The binder covered a surface made mostly of β-strands, together with nearby helical residues and the C-terminal end of the target chain. The target was a bacterial HMA domain-containing protein, of which the sequence here may be a single domain, and the binder was a 123-residue nanobody (VHH). Each effect reported here rested on a prediction model's assessment of the interface, so structures and outcomes alike were computed, not measured.

Target sequence: MQTVTLNIEGMHCGGCVKTVERVLNGLDGVTQVDVNLEHACATIQYDTNRVSIAQLIDVVENAGFDVQPI

Starting nanobody: EVQLVESGGGLVQAGGSLRLFCAASGFTFSTGSTAWLRQAPGKRREWVATIYSDGNTLYADSVKDRFTISRDNAKNTVSLQMNSLKPEDTAIYFCARVEYYSVGGGHGSRIYWGQGTQVTVSS

Co-folded model of the target and the binder:
């Protein structure tokens, strides 16, 4: 298990938060997602054997946000 | 207060090398990750490399095999060794660090950003 934080640009409302939560939780191997609108970030706990950081970034970017892993 | 200070920027010829440092004050890093990002004039901020709490690293394709991110936990610093520099690497380089906390039975994070250090690569 690993924790990563993604900086997410373009997330301005509660609907954006729900979208980010949904796409991240849809990945097999993601165990917890905590999205913070005020800090413009998401904290993700995931199984590194089942999902990669690139996949985490891809699903959020495909949902319409700019993402940088921290 | 958490404070991040970048250093080591400057002017270097194409093909040259430079090492950047990010020092943190206000707490000791115990978990979380530290990243380098860069911003060229007129462009959006671009991710460069990240080092995670377990020591694993990840690099942007444009810098892979040329840049190396490292962490010294005893000194509470992260560095970026940049080799084979190109004019397109010219940018302000920022370090960013994640601080984790627990509030009211939840978990959260906060991203702290440095002020930036200029790297200029001449041809």
């Amino acid at each position: 298990m690993q924790t990563v934080t993604l900086n997410i640009e373009g997330m301005h409302c509660g609907g954006c938060v729900k979208t980010v939560e949904r796409v991240l939780n849809g990945l097999d191997g993601v165990t917890q997602v905590d999205v913070n609108l005020e800090h413009a970030c998401a904290t993700i706990q995931y199984d590194t054997n089942r999902v990669s950081i690139a996949q985490l970034i891809d699903v959020v970017e495909n949902a319409g946000f700019d993402v940088q892993p921290i | 207060e958490v404070q991040l200070v970048e250093s080591g920027g400057g002017l270097v010829q194409a093909g040259g090398s430079l090492r950047l440092f990010c020092a943190a004050s206000g707490f000791t890093f115990s978990t979380g990750s530290t990243a380098w990002l860069r911003q060229a004039p007129g462009k959006r901020r671009e991710w460069v490399a990240t080092i995670y709490s377990d020591g694993n690293t990840l690099y942007a394709d444009s810098v892979k095999d040329r840049f190396t991110i490292s962490r010294d936990n005893a000194k509470n610093t992260v560095s970026l060794q940049m080799n084979s520099l190109k004019p397109e690497d010219t940018a302000i380089y920022f370090c960013a660090r994640v601080e984790y906390y627990s509030v009211g039975g939840g978990h959260g994070s906060r991203i702290y950003w440095g002020q930036g250090t200029q790297v200029t690569v001449s041809s």

Numbering runs sequentially along each chain and follows no antibody scheme. Each trial made replacements in the nanobody and was compared with the parent sequence, meaning the best design up to that point.

## Trial 1: Tyr52

With lysine in place of Tyr52 in CDR2, predicted binding was weaker. The tyrosine had rested against target Val4 and Ile53, and the variant could not be placed confidently. A flexible, charged side chain was probably a poor partner for those two hydrophobic residues.

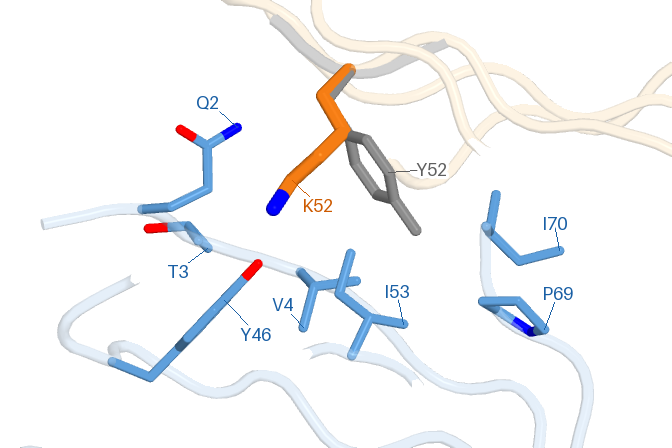
Lysine (orange) in place of Tyr52 (gray), laid onto the parent's pose, with target residues including Val4 and Ile53 in blue. Here and below, any dashes link polar atoms that lie close in one sampled model; only those that persist from model to model count as bonds in the text.

## Trial 2: Gly108

Lysine in place of Gly108 in CDR3 left predicted binding about the same. Glycine had only brushed target Asp34 and Thr43, whereas lysine hydrogen-bonded to the backbone of target Val35. Binder Ser109 shifted its backbone hydrogen bond from target His39 to Asn36, and binder Trp113 reached target Ile70, without net benefit.

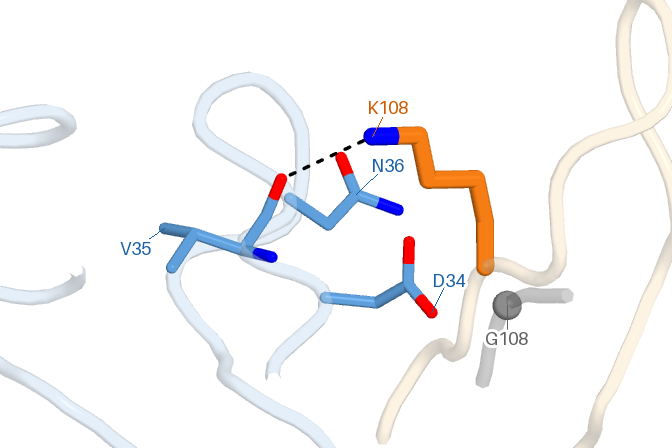
Lysine in place of Gly108, with target Asp34, Val35 and Asn36.

## Trial 3: Ser33

Aspartate in place of Ser33 in CDR1 weakened predicted binding. The serine had hydrogen-bonded to the backbone of target Ile70, and the variant had no reliable binding position. Aspartate normally cannot donate a side-chain hydrogen bond, and its negative charge may have been unwelcome beside the target's C-terminus.

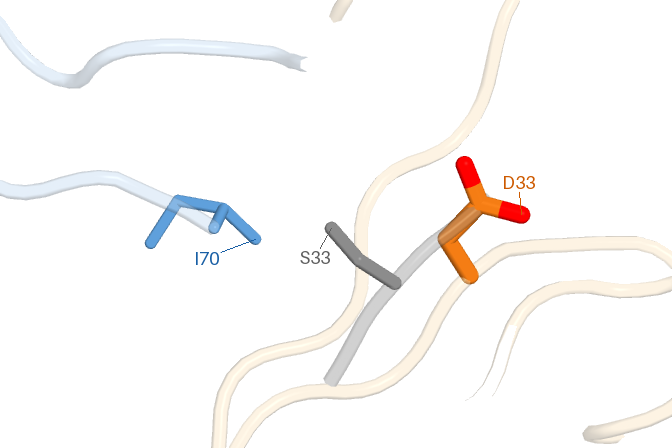
Aspartate in place of Ser33, with target Ile70.

## Trial 4: Leu58

Predicted binding was essentially unchanged by isoleucine in place of Leu58 in CDR2. Leucine had packed against Ile53 on a target helix, while its β-branched isomer only grazed it. The exact fit here appeared to matter little, and leucine was kept.

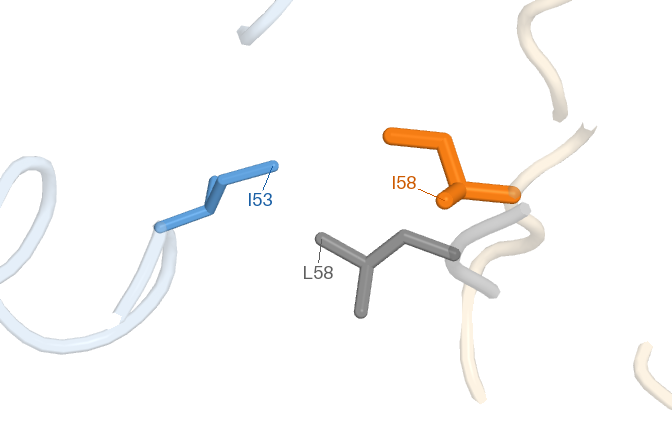
Isoleucine in place of Leu58, with target Ile53.

## Trial 5: Ser109

Glutamate in place of Ser109 in CDR3 made predicted binding stronger. Serine had hydrogen-bonded to target Thr43 and, through its backbone, to His39. Glutamate instead bonded to target Asn36 and His39 and lay against Cys41, plausibly helped by its longer reach and two acceptor oxygens.

Elsewhere, binder Arg45, Tyr100 and His107 gained hydrogen bonds to target Gln68, Thr5 and Gln45, respectively, while binder Ile111 lost its packing with target Thr5 and Asn7. This variant became the parent sequence.

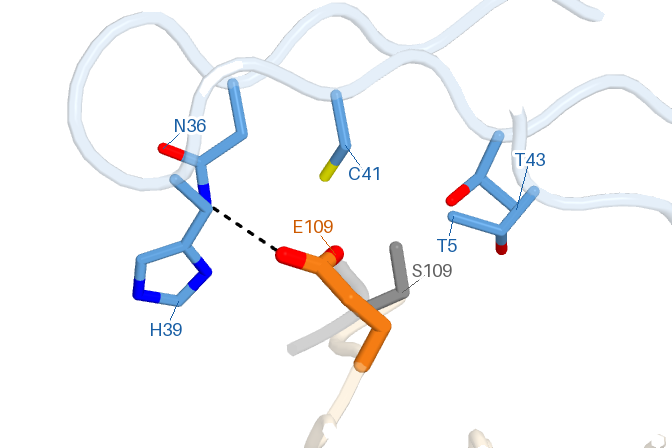
Glutamate in place of Ser109, with target Asn36, His39, Cys41 and Thr43.

## Trial 6: Ser33 and Asn56

With aspartate in place of both Ser33 and Asn56, predicted binding was much weaker. Ser33 had bonded to the backbone of target Ile70, and Asn56 in CDR2 had lightly touched target Gln2. The variant's placement was uncertain. Asp33 had already been unfavorable alone, but in a different parent sequence, so the share due to Asp56 remained unclear.

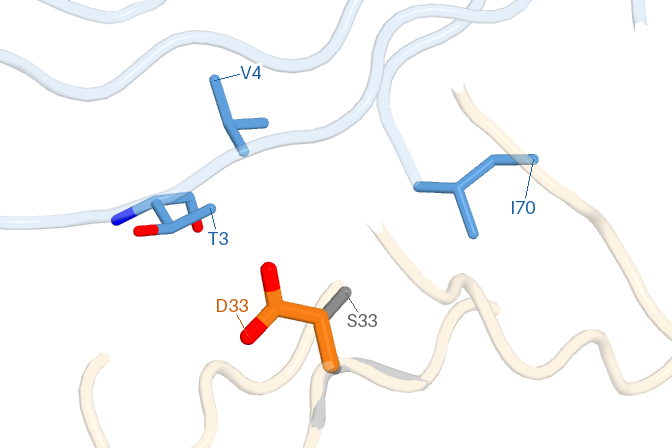
Aspartate in place of Ser33, laid onto the parent's pose, with target Thr3, Val4 and Ile70.

## Trial 7: Thr50 and Tyr100

Phenylalanine in place of Thr50 and leucine in place of Tyr100 together weakened predicted binding greatly. Thr50 in CDR2 had hydrogen-bonded to the backbone of target Pro69. Tyr100 in CDR3 had lain across target Thr3, Thr5 and Thr43, also bonding to Thr5. No dependable complex emerged. Crowding at position 50, loss of the broad ring at 100 or removal of the hydroxyls could have been responsible.

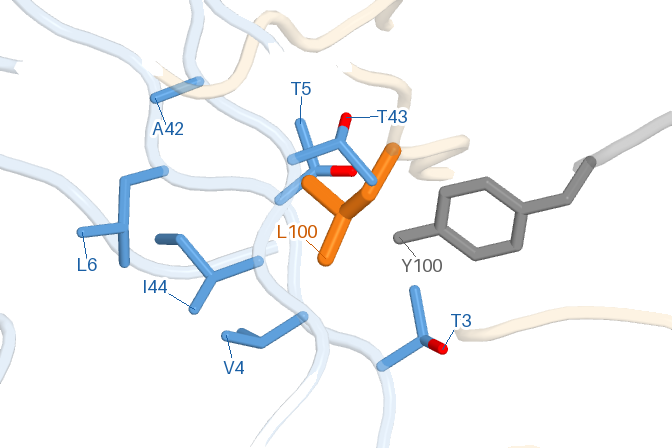
Leucine in place of Tyr100, laid onto the parent's pose, with target Thr3, Thr5 and Thr43.

## Trial 8: Gly106

Arginine in place of Gly106 in CDR3 made no appreciable difference to predicted binding. Glycine had lacked a steady contact, while arginine formed a salt bridge with target Asp34. The cost of ordering a long side chain and displacing water may have offset that attraction, and the replacement was not kept.

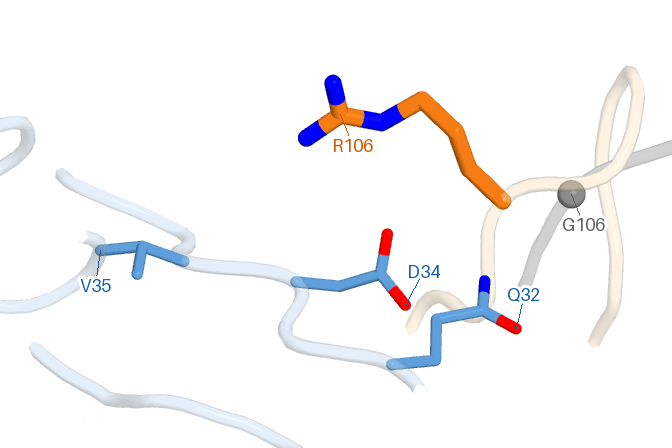
Arginine in place of Gly106, with target Gln32, Asp34 and Val35.

## Trial 9: Ser53 and Val98

The pairing of isoleucine in place of Ser53 with tyrosine in place of Val98 gave far weaker predicted binding. Binder Ser53 in CDR2 had made no lasting contact, whereas Val98 in CDR3 had sat against target Thr5 and Ile70. The variant could not be positioned reliably. Tyrosine may have been too large for that space, though the two replacements were not separated.

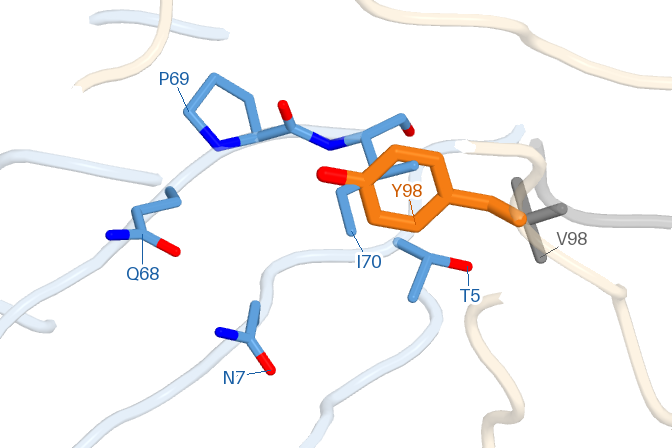
Tyrosine in place of Val98, laid onto the parent's pose, with target Thr5, Asn7 and Ile70.

## Trial 10: Asn56

With serine in place of Asn56, predicted binding held about level. A glancing contact with target Gln2 became a hydrogen bond. Water can satisfy such polar groups nearly as well, which may explain the lack of gain. The parent sequence retained asparagine.

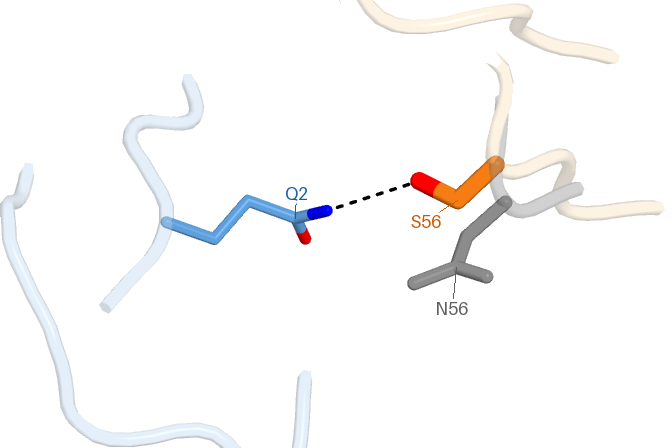
Serine in place of Asn56, with target Gln2.

## Trial 11: Ala35

Phenylalanine in place of Ala35 in CDR1 made predicted binding much weaker. Alanine's methyl group had fitted against target Ile70, and the variant yielded no trustworthy arrangement. The large ring probably occupied room that the target's isoleucine needed.

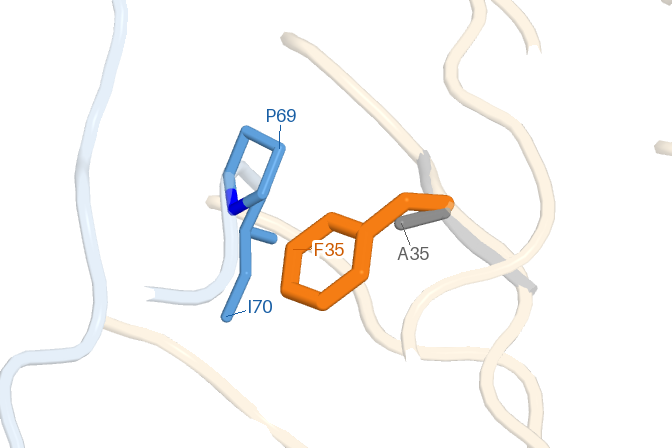
Phenylalanine in place of Ala35, laid onto the parent's pose, with target Pro69 and Ile70.

## Trial 12: Asp54

Leucine in place of Asp54 in CDR2 sharply weakened predicted binding. Aspartate had hydrogen-bonded to target Gln2, which a leucine side chain cannot do, and the variant's position was unresolved. That bond alone seemed insufficient to explain so large an effect, so aspartate may also have supported the loop's shape.

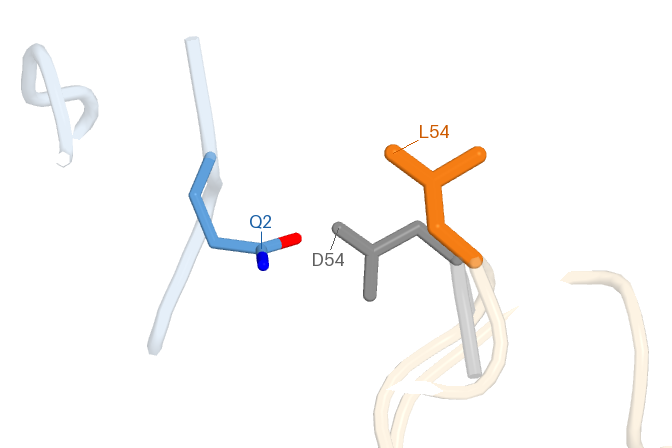
Leucine in place of Asp54, laid onto the parent's pose, with target Gln2.

## Trial 13: Tyr100

Histidine in place of Tyr100 gave predicted binding similar to that of the parent sequence. The smaller ring still covered target Thr3 and Thr43 and hydrogen-bonded to Thr5, and it also touched Val4. The bond to the Thr5 backbone disappeared, as did those from binder Arg45 and His107. A flat ring with a polar group appeared sufficient, although tyrosine was kept.

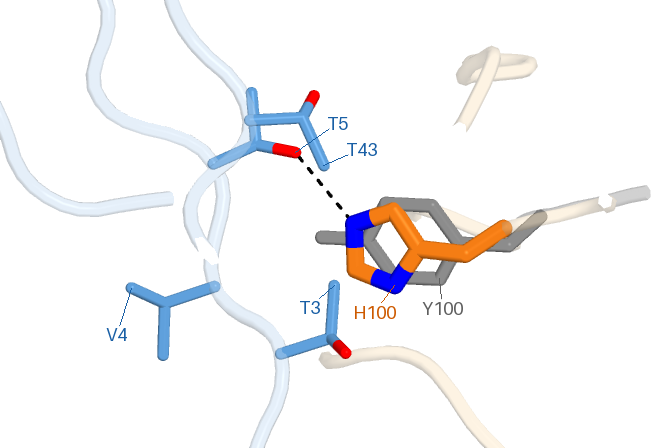
Histidine in place of Tyr100, with target Thr3, Val4, Thr5 and Thr43.

## Trial 14: Tyr52

With arginine in place of Tyr52, predicted binding was far weaker. Where tyrosine had met target Val4 and Ile53, no new contacts could be assigned confidently. As with lysine, the likely difficulty was a long, positively charged side chain facing a hydrophobic patch.

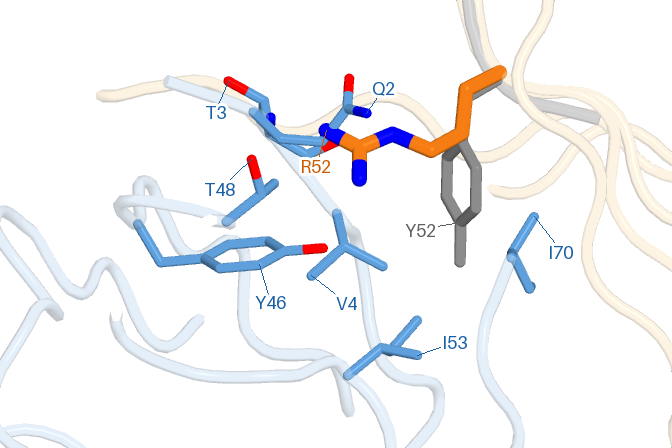
Arginine in place of Tyr52, laid onto the parent's pose, with target Val4, Ile53 and Ile70.

## Trial 15: His107 and Glu109

Arginine in place of His107 and serine in place of Glu109 made predicted binding much stronger. CDR3 position 107 exchanged its contacts with target Gln45 for a backbone hydrogen bond to Gln32. Serine gave up glutamate's contacts with target Asn36 and Cys41 but bonded to Thr5 and Thr43, and through its backbone to His39 and Thr43. Binder Tyr101 took up bonds to target Asn36 and His39, and binder Leu37 reached target Ile70, while CDR2 lost some contacts.

The variant became the parent sequence. Because Ser109 was restored, it differed from the starting design only at position 107, which tied its advantage over the start to that replacement. One possible reason was a better seating of CDR3 along the target's strands.

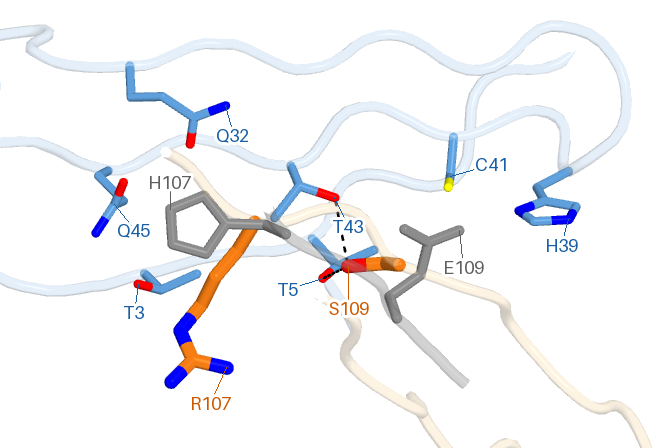
Arginine in place of His107 and serine in place of Glu109, with target Thr5, Gln32, His39, Thr43 and Gln45.

## Trial 16: Val98

Alanine in place of Val98 strengthened predicted binding and was carried forward. Like valine, it touched target Thr5 and Ile70. Binder Ser33 and Trp47 gained hydrogen bonds to the backbones of target Ile70 and Pro69, respectively, and binder Thr50 packed against Ile70. The smaller side chain may have let the target's tail settle more snugly, outweighing the contacts that binder Tyr101 and Ser109 lost with target His39.

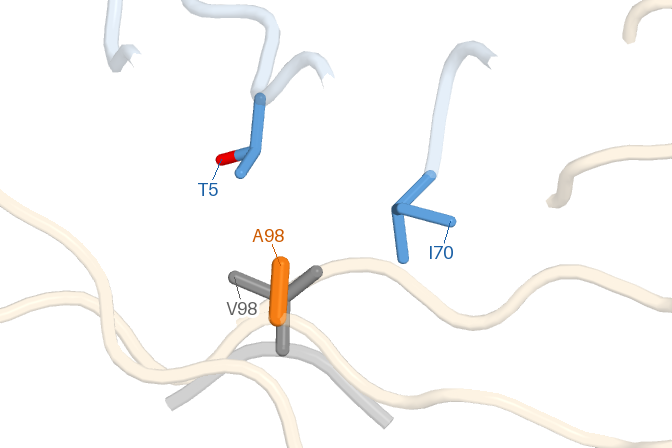
Alanine in place of Val98, with target Thr5 and Ile70.

## Trial 17: Phe29 and Gly108

With leucine in place of Phe29 and alanine in place of Gly108, predicted binding was weaker. Position 29 in CDR1 had no steady target contact before or after. Alanine packed against target Asp34, which glycine had only skimmed, and binder Tyr100 and Arg107 gained contacts while Tyr101 lost its bond to target Asn36. These contacts did not clearly explain the decline, and either replacement could have altered a loop's shape.

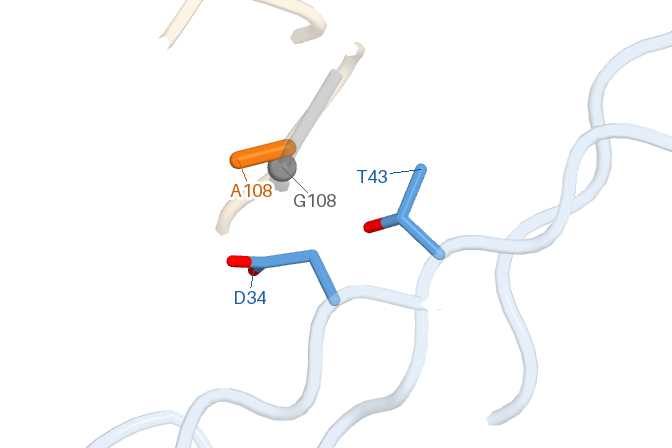
Alanine in place of Gly108, with target Asp34 and Thr43.

## Trial 18: Arg107

Threonine in place of Arg107 left predicted binding about where it was. It lost arginine's hydrogen bond to target Thr3, but packed against Thr43, bonded to Gln45 and preserved the backbone bond to Gln32. Arginine stayed in the parent sequence, though the shared backbone contact seemed more important than its charge.

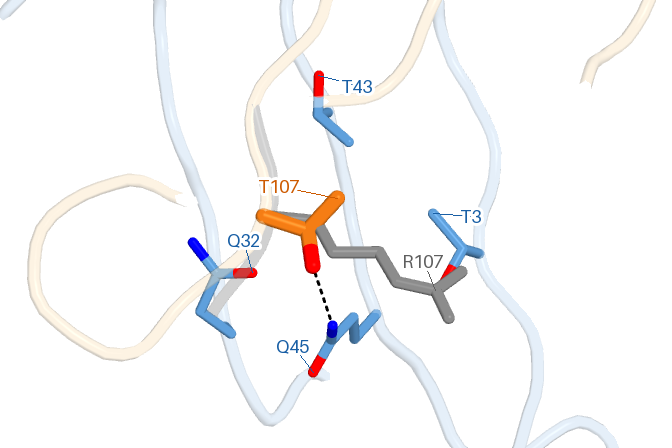
Threonine in place of Arg107, with target Thr3, Gln32, Thr43 and Gln45.

## Trial 19: Tyr52

Phenylalanine in place of Tyr52 produced no clear change in predicted binding and was not adopted. In this parent sequence, tyrosine had only loosely touched target Thr3, Val4, Ile53 and Ile70. Phenylalanine packed against Val4 and Ile53, while CDR3 contacts shifted around target Asn36 and His39. Set beside lysine and arginine, this suggested that the ring mattered and its hydroxyl was dispensable.

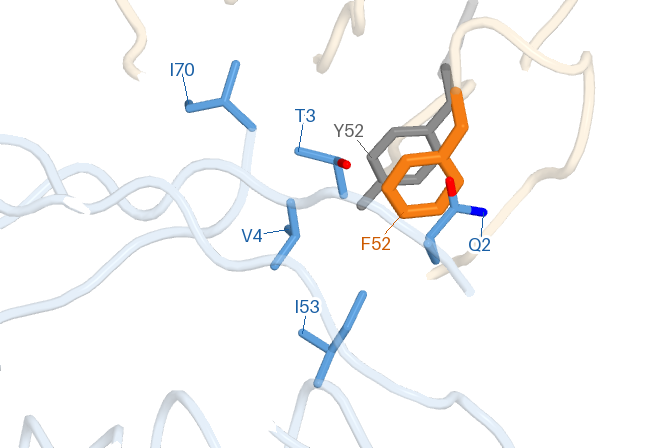
Phenylalanine in place of Tyr52, with target Thr3, Val4, Ile53 and Ile70.

## The best design and what the predictions favored

The best design came from trial 16, with alanine in place of Val98 and arginine in place of His107. Its modelled interface was confident, and its predicted binding was much stronger than that of the starting design.

Final nanobody: EVQLVESGGGLVQAGGSLRLFCAASGFTFSTGSTAWLRQAPGKRREWVATIYSDGNTLYADSVKDRFTISRDNAKNTVSLQMNSLKPEDTAIYFCARAEYYSVGGGRGSRIYWGQGTQVTVSS

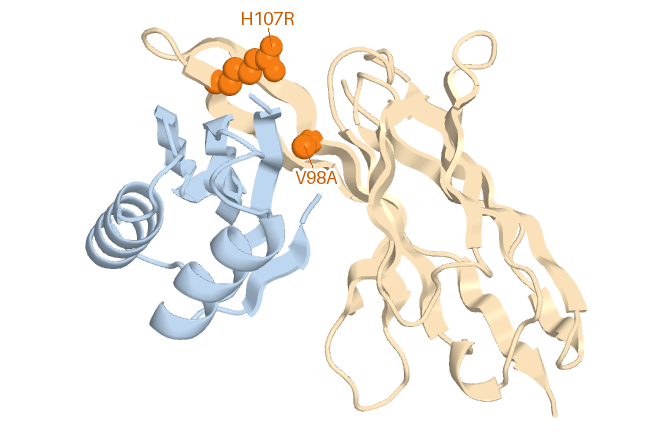
The whole final complex, with the target pale blue, the binder pale orange and the changed binder side chains, Ala98 and Arg107, as orange spheres.

The predictions favored a close-fitting seat for target Ile70, lined by small binder residues: Ala35, Thr50, Ala96 and Ala98, with Ser33 offering a hydrogen bond. The framework extended this surface, with Leu37 and Trp47 against target Gln68 and with Arg44 and Arg45 forming salt bridges to target Asp66 and Glu9, although those framework positions were never varied.

Along the target's strands, the favored CDR3 had a polar aromatic ring at position 100, arginine or threonine at 107 with its backbone bonded to target Gln32, and Ile111 against target Thr5, Asn7 and Cys41. Position 109 suited a hydrogen-bonding residue, with glutamate preferred alongside His107 and serine present in the best design. In CDR2, the predictions favored tyrosine or phenylalanine at 52 and aspartate at 54.

They argued against bulk near target Ile70, aspartate at binder position 33, positive charge at 52 and leucine at 54. Extra polar contacts from binder positions 56, 106 and 108 were tolerated but did not make predicted binding stronger.